# Shaping an antibody Fv against a Runella response regulator

The antibody Fv studied here covered a mixed surface of helix, strand and loop on the receiver domain of a response regulator from Runella. On this surface, prolines and other nonpolar side chains lay among acidic groups and exposed backbone.

Target sequence: MTNELLLIDDDKFFIMMAKKMVAKCALHPSPLTFENGRLALDHLKEVYNTENVFILLLDINMPIMDGWGLLEGLKAFASPENTFVVMVTSSTDEADIKKAHQSPFVVDYLTKPLMSHTLNRLRDIPALHPFFLPKN

Starting design: VH: QVQLVQSGAEVKKPGSSVKVSCKASGYTFGRFLLHWVRQAPGQGLEWIGYIVPGYDYTEYNQNFKDKATITADESTNTAYMELSSLRSEDTAFYFCARQGNRTSYWGQGTTVTVSS VL: DIQLTQSPSSLSASVGDRVTMSCKSSQSLRNEGLEIDYLAWYQQKPGKAPKLLIYWATSLQSGVPSRFSGSGSGTDFTLTISSLQPEDIATYYCHQYQLKTTFGGGTKLEIK

All structures and outcomes below came from prediction, and none was measured. Residues are numbered sequentially along each chain, without an antibody numbering scheme. Each mutant was made from the running best and compared with it, and its mutations were kept only if it ranked higher.

## 1. Threonine in place of light-chain Glu35

Glu35, in CDR-L1, rested against target Ile97, close to the like charge of target Glu94. Predicted binding was weaker with threonine, and the mutant could not be placed reliably on the target. Any relief of charge repulsion may have been outweighed by lost packing from the longer side chain.

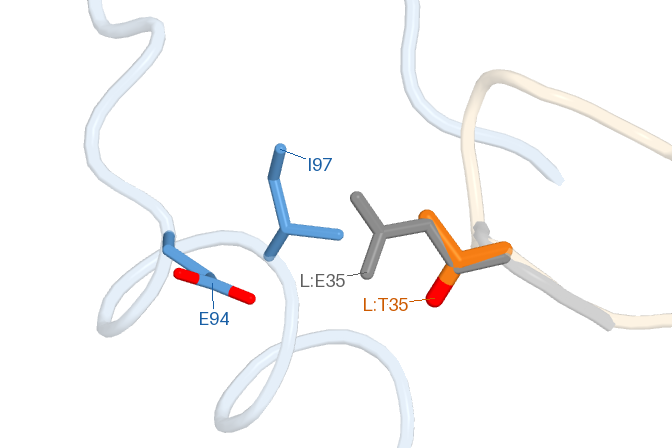
Threonine (orange) in place of light-chain Glu35 (gray), with target Glu94 and Ile97 (blue). Throughout, dashed lines are the polar contacts of just the one model drawn; the text goes by what most predictions agree on, which may be fewer bonds.

## 2. Tyrosine in place of light-chain Asn31

Asn31, also in CDR-L1, formed a hydrogen bond to target Asp108. This mutant ranked far lower, and its binding geometry was uncertain. Tyrosine can donate a hydrogen bond too, but its ring probably held the donor too far out.

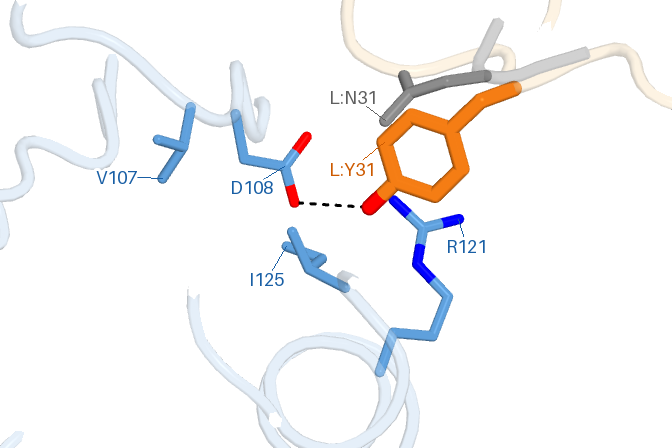
Tyrosine in place of light-chain Asn31, with target Val107, Asp108, Arg121 and Ile125.

## 3. Serine in place of heavy-chain Arg31

In CDR-H1, Arg31 hydrogen-bonded to the backbone of target Glu51 and lay against target Val53 and Phe131. Serine was predicted to be harmful. No dependable complex emerged, but so short a side chain would plausibly give up the packing that arginine supplied.

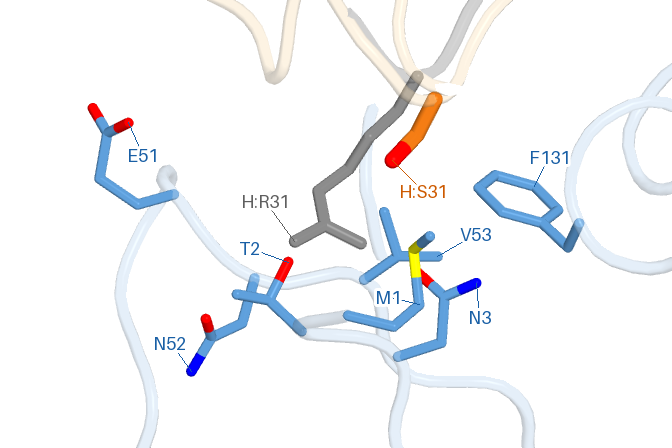
Serine in place of heavy-chain Arg31, with target Glu51, Val53 and Phe131.

## 4. Methionine in place of light-chain Gly33

Gly33 of CDR-L1 only grazed target Ile97, Asp108 and Tyr109. The mutant underperformed badly in silico and had no well-defined position on the target. There may have been no room for a side chain, or the loop may have needed backbone angles that favor glycine.

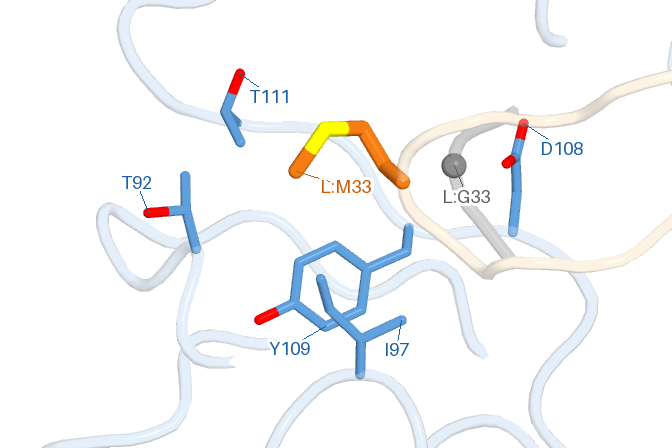
Methionine in place of light-chain Gly33, with target Ile97, Asp108 and Tyr109.

## 5. Serine in place of light-chain Asn31

Asn31 still provided the hydrogen bond to target Asp108. With serine, predicted binding was much weaker, and the contacts could not be assigned. Serine was perhaps too short to reach the carboxylate. Together with mutant 2, this suggested that the length and geometry of the amide mattered more than polarity alone.

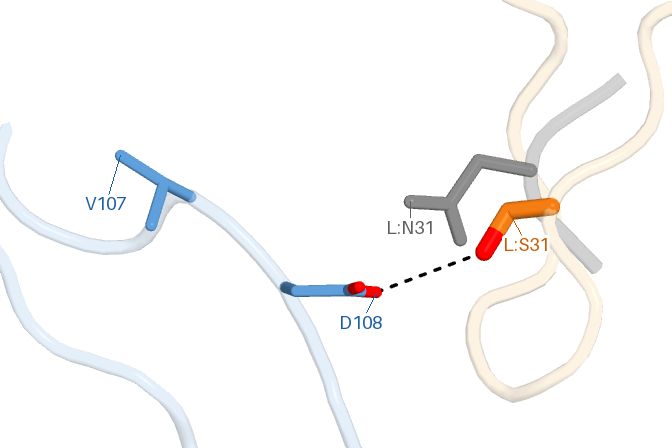
Serine in place of light-chain Asn31, with target Val107 and Asp108.

## 6. Histidine in place of heavy-chain Arg31 and tyrosine in place of heavy-chain Phe32

Arg31 engaged target Glu51, Val53 and Phe131, while its neighbor Phe32 leaned on target Glu81. The double mutant ranked lower than the running best.

His31 preserved the arginine's contacts and added target Met1 and Asn52. Tyr32 stayed against Glu81 and hydrogen-bonded to both its side chain and its backbone. These richer contacts did not explain the decline, and neither mutation could be blamed individually.

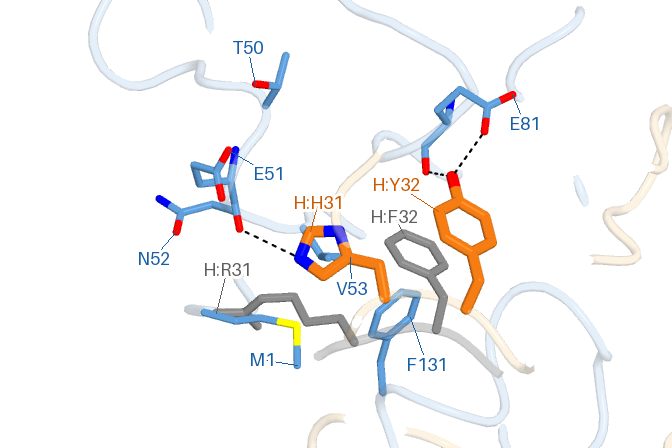
Histidine and tyrosine in place of heavy-chain Arg31 and Phe32, with target Met1, Glu51, Asn52, Val53, Glu81 and Phe131.

## 7. Phenylalanine in place of heavy-chain Val52

Val52, in CDR-H2, touched target Pro130 and Leu133. Predicted binding became much stronger, and this mutant became the running best.

Phe52 kept both contacts and extended to target Met1 and Phe131. Nearby, heavy-chain Arg31 also met Met1, and heavy-chain Tyr55 gained hydrogen bonds to target Asn3 and the Phe131 backbone. The ring probably filled a nonpolar patch that valine had only partly covered, helping its neighbors settle.

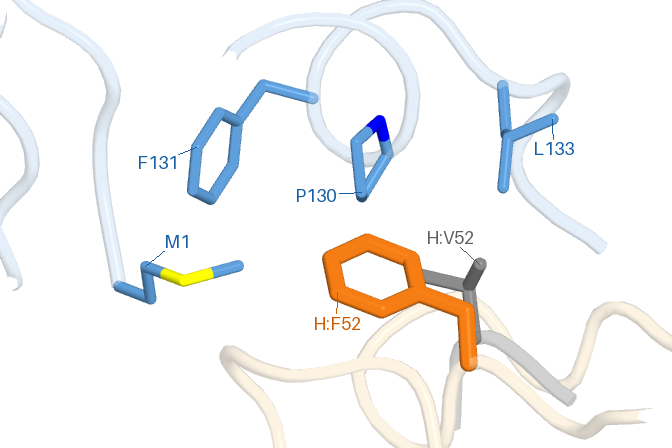
Phenylalanine in place of heavy-chain Val52, with target Met1, Pro130, Phe131 and Leu133.

## 8. Leucine in place of heavy-chain Arg102

Arg102 of CDR-H3 hydrogen-bonded to the backbone of target Ser103 and lay against target Pro104. The mutation was predicted to be harmful.

Leu102 touched target Pro80 and Pro104 but made no hydrogen bond. Heavy-chain Tyr55 also lost its bonds to target Asn3 and Phe131, along with its packing against the latter. The added nonpolar contact apparently did not repay these losses.

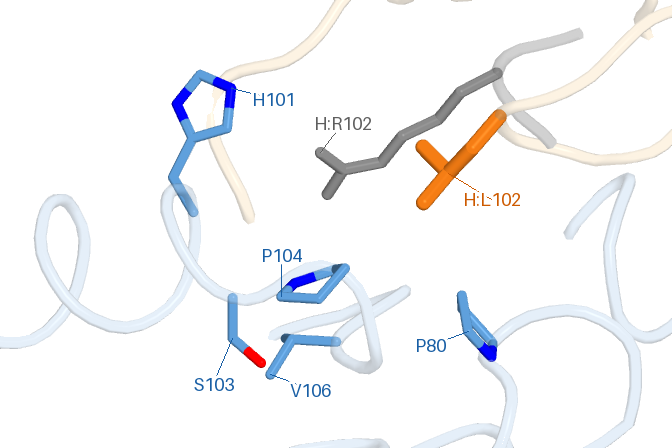
Leucine in place of heavy-chain Arg102, with target Pro80, Ser103 and Pro104.

## 9. Valine in place of heavy-chain Phe32 and tyrosine in place of light-chain Ile36

Phe32 contacted target Glu81, and Ile36 of CDR-L1 contacted target His101. The pair ranked far lower and gave no trustworthy arrangement of the complex. Valine may have left a gap, or tyrosine may have crowded the histidine, but the two effects could not be separated.

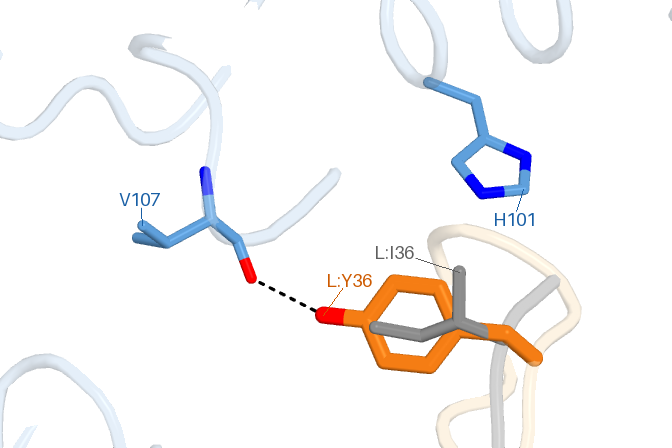
Tyrosine in place of light-chain Ile36, with target His101 and Val107.

## 10. Tyrosine in place of heavy-chain Arg98

Arg98, at the base of CDR-H3, formed a salt bridge with target Glu81. In silico, the mutant underperformed by a wide margin. Tyr98 made no consistent contact with the target, so the loss of the charge pair was the likely cause.

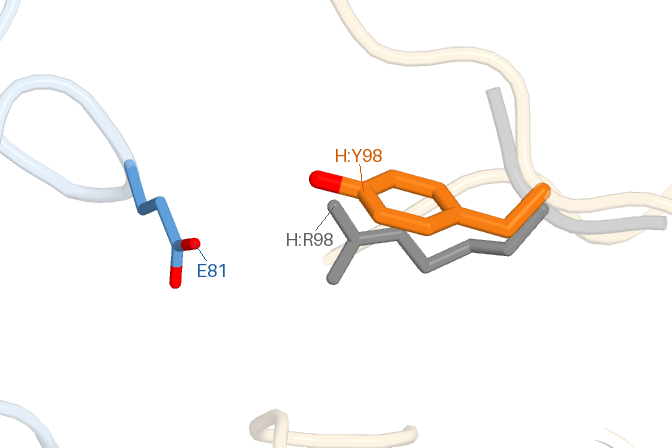
Tyrosine in place of heavy-chain Arg98, with target Glu81.

## 11. Isoleucine in place of light-chain Leu99

Leu99, in CDR-L3, sat against target Asp124 and His129. Isoleucine was predicted to be helpful and joined heavy-chain Phe52 in the running best. Ile99 had no persistent contact with the target, so the contacts left the gain unexplained. An effect of its beta-branched side chain on loop shape was one possibility.

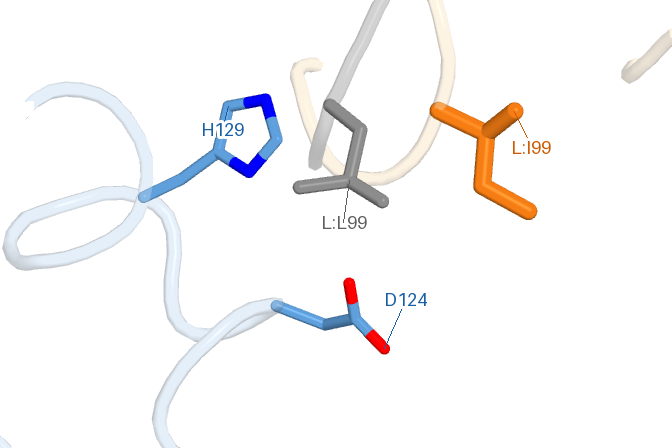
Isoleucine in place of light-chain Leu99, with target Asp124 and His129.

## 12. Phenylalanine in place of heavy-chain Tyr55 and serine in place of light-chain Leu34

Tyr55 of CDR-H2 touched target Met1, Phe131 and Leu133 through Lys135, with hydrogen bonds to Asn3 and the backbones of Phe131 and Asn136. Leu34 of CDR-L1 nestled among target Ala100, His101, Val107, Asp108 and Tyr109.

Predicted binding was far weaker, and the interface could not be modelled with confidence. The mutant lacked both a hydrogen-bonding hydroxyl and a well-packed nonpolar side chain, and either loss could have been responsible.

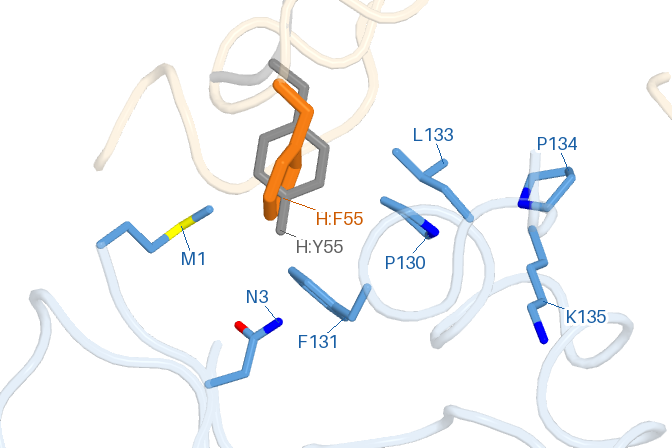
Phenylalanine in place of heavy-chain Tyr55, with target Met1, Asn3, Phe131 and Leu133 through Lys135.

## 13. Threonine in place of light-chain Gly33

In the running best, Gly33 lightly brushed target Ile97 and Tyr109. Threonine was predicted to be very harmful, leaving the placement of the Fv unresolved. Since flexible methionine and compact threonine fared alike, the position seemed to depend on glycine's small size or backbone freedom.

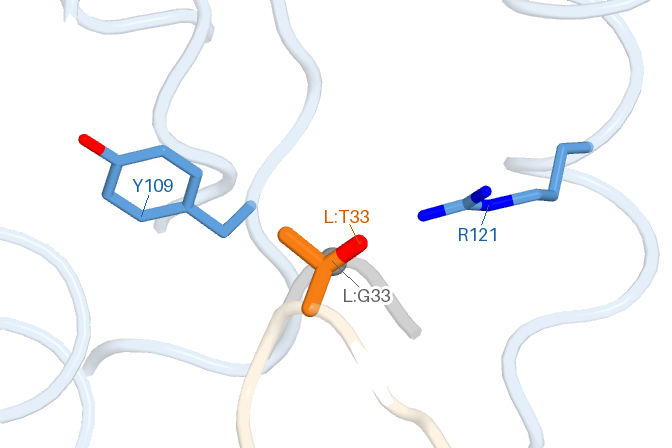
Threonine in place of light-chain Gly33, with target Tyr109 and Arg121.

## 14. Glutamine in place of heavy-chain Tyr55

Tyr55 bridged the two ends of the target chain, contacting Met1 and Asn3 as well as much of the stretch from Phe131 to Asn136. The glutamine mutant ranked lower.

Gln55 lay against target Lys135, hydrogen-bonded to its backbone and kept the main-chain bond to Asn136, but the other contacts disappeared. A flexible amide probably could not replace a broad ring tipped with a hydroxyl.

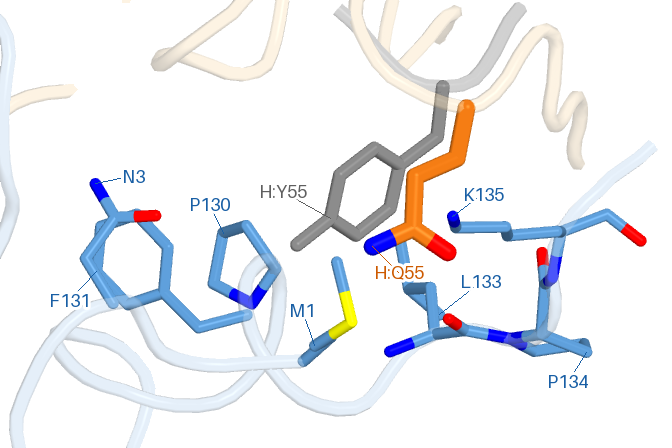
Glutamine in place of heavy-chain Tyr55, with target Met1, Asn3, Phe131 and Lys135.

## 15. Valine in place of light-chain Leu34

Leu34 fitted between the target helix bearing Ala100 and His101 and the segment from Val107 to Tyr109. Predicted binding was much weaker with valine, and no reliable bound structure was obtained. Valine is also nonpolar but is shorter and branches earlier, so the site probably required leucine's reach and shape.

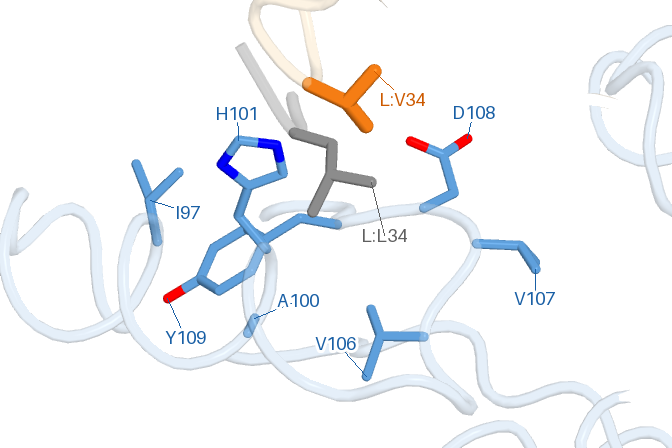
Valine in place of light-chain Leu34, laid onto the earlier design's pose, with target Ala100, His101 and Val106 through Tyr109.

## 16. Histidine in place of heavy-chain Asn101 and leucine in place of heavy-chain Arg102

In CDR-H3, Asn101 touched target Ala127, and Arg102 hydrogen-bonded to the backbones of target His101 and Ser103. This mutant outperformed the running best in silico, and both mutations were kept.

Heavy-chain His101 reached target Phe84 and Val107 as well as Ala127, and hydrogen-bonded to the backbone of target Pro104. Leu102 rested on that same proline. Leucine alone had ranked lower in mutant 8, which suggested that histidine supplied the gain or that the pair cooperated. However, histidine was never tried alone, and the light chain had since changed.

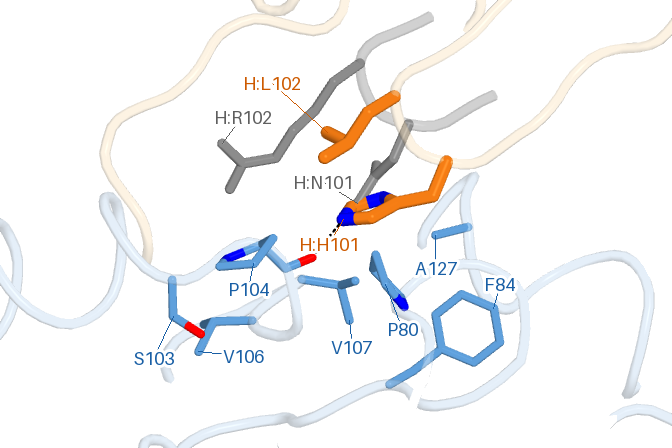
Histidine and leucine in place of heavy-chain Asn101 and Arg102, with target Phe84, Pro104, Val107 and Ala127.

## What the predictions favored

Mutant 16 was the best design overall and ranked far higher than the start, with a confidently modelled interface. Its new residues were heavy-chain Phe52, His101 and Leu102, and light-chain Ile99.

Final design: VH: QVQLVQSGAEVKKPGSSVKVSCKASGYTFGRFLLHWVRQAPGQGLEWIGYIFPGYDYTEYNQNFKDKATITADESTNTAYMELSSLRSEDTAFYFCARQGHLTSYWGQGTTVTVSS VL: DIQLTQSPSSLSASVGDRVTMSCKSSQSLRNEGLEIDYLAWYQQKPGKAPKLLIYWATSLQSGVPSRFSGSGSGTDFTLTISSLQPEDIATYYCHQYQIKTTFGGGTKLEIK

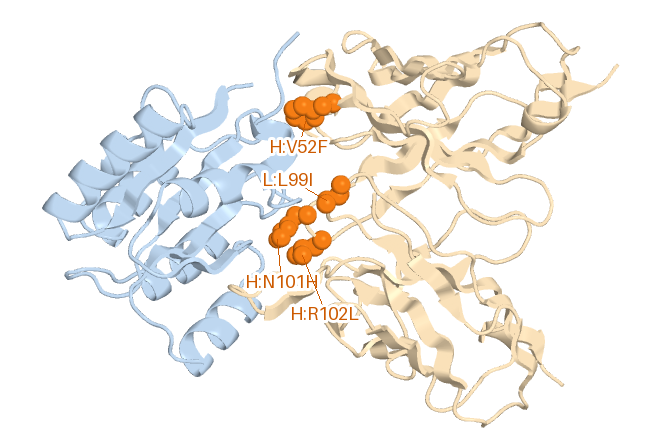
The final complex, with the target in pale blue, the binder in pale orange and the side chains that differ from the start as orange spheres.

In the heavy chain, the predictions favored aromatic rings over the target patch of Met1, Pro130, Phe131 and Leu133. Phe52 gave the only large gain, and Tyr55 combined packing with hydrogen bonds. Target Glu81 was better served by the positive charge of Arg98 than by tyrosine, and the long Arg31 was preferred to serine near target Val53. Around target Pro104, heavy-chain His101 and Leu102 were favored as a pair, offering a hydrogen-bonding ring beside a nonpolar side chain.

In the light chain, the predictions favored keeping CDR-L1 intact: the Asn31 amide for target Asp108, glycine at position 33, the full reach of Leu34, and even Glu35 beside a like charge. Ile99 was preferred in CDR-L3 without an evident contact to account for it.

The changes to avoid, by these predictions, were adding a side chain at light-chain Gly33, shortening well-packed residues such as light-chain Leu34, removing the ring of heavy-chain Tyr55, and disturbing the polar partners of target Glu81 and Asp108.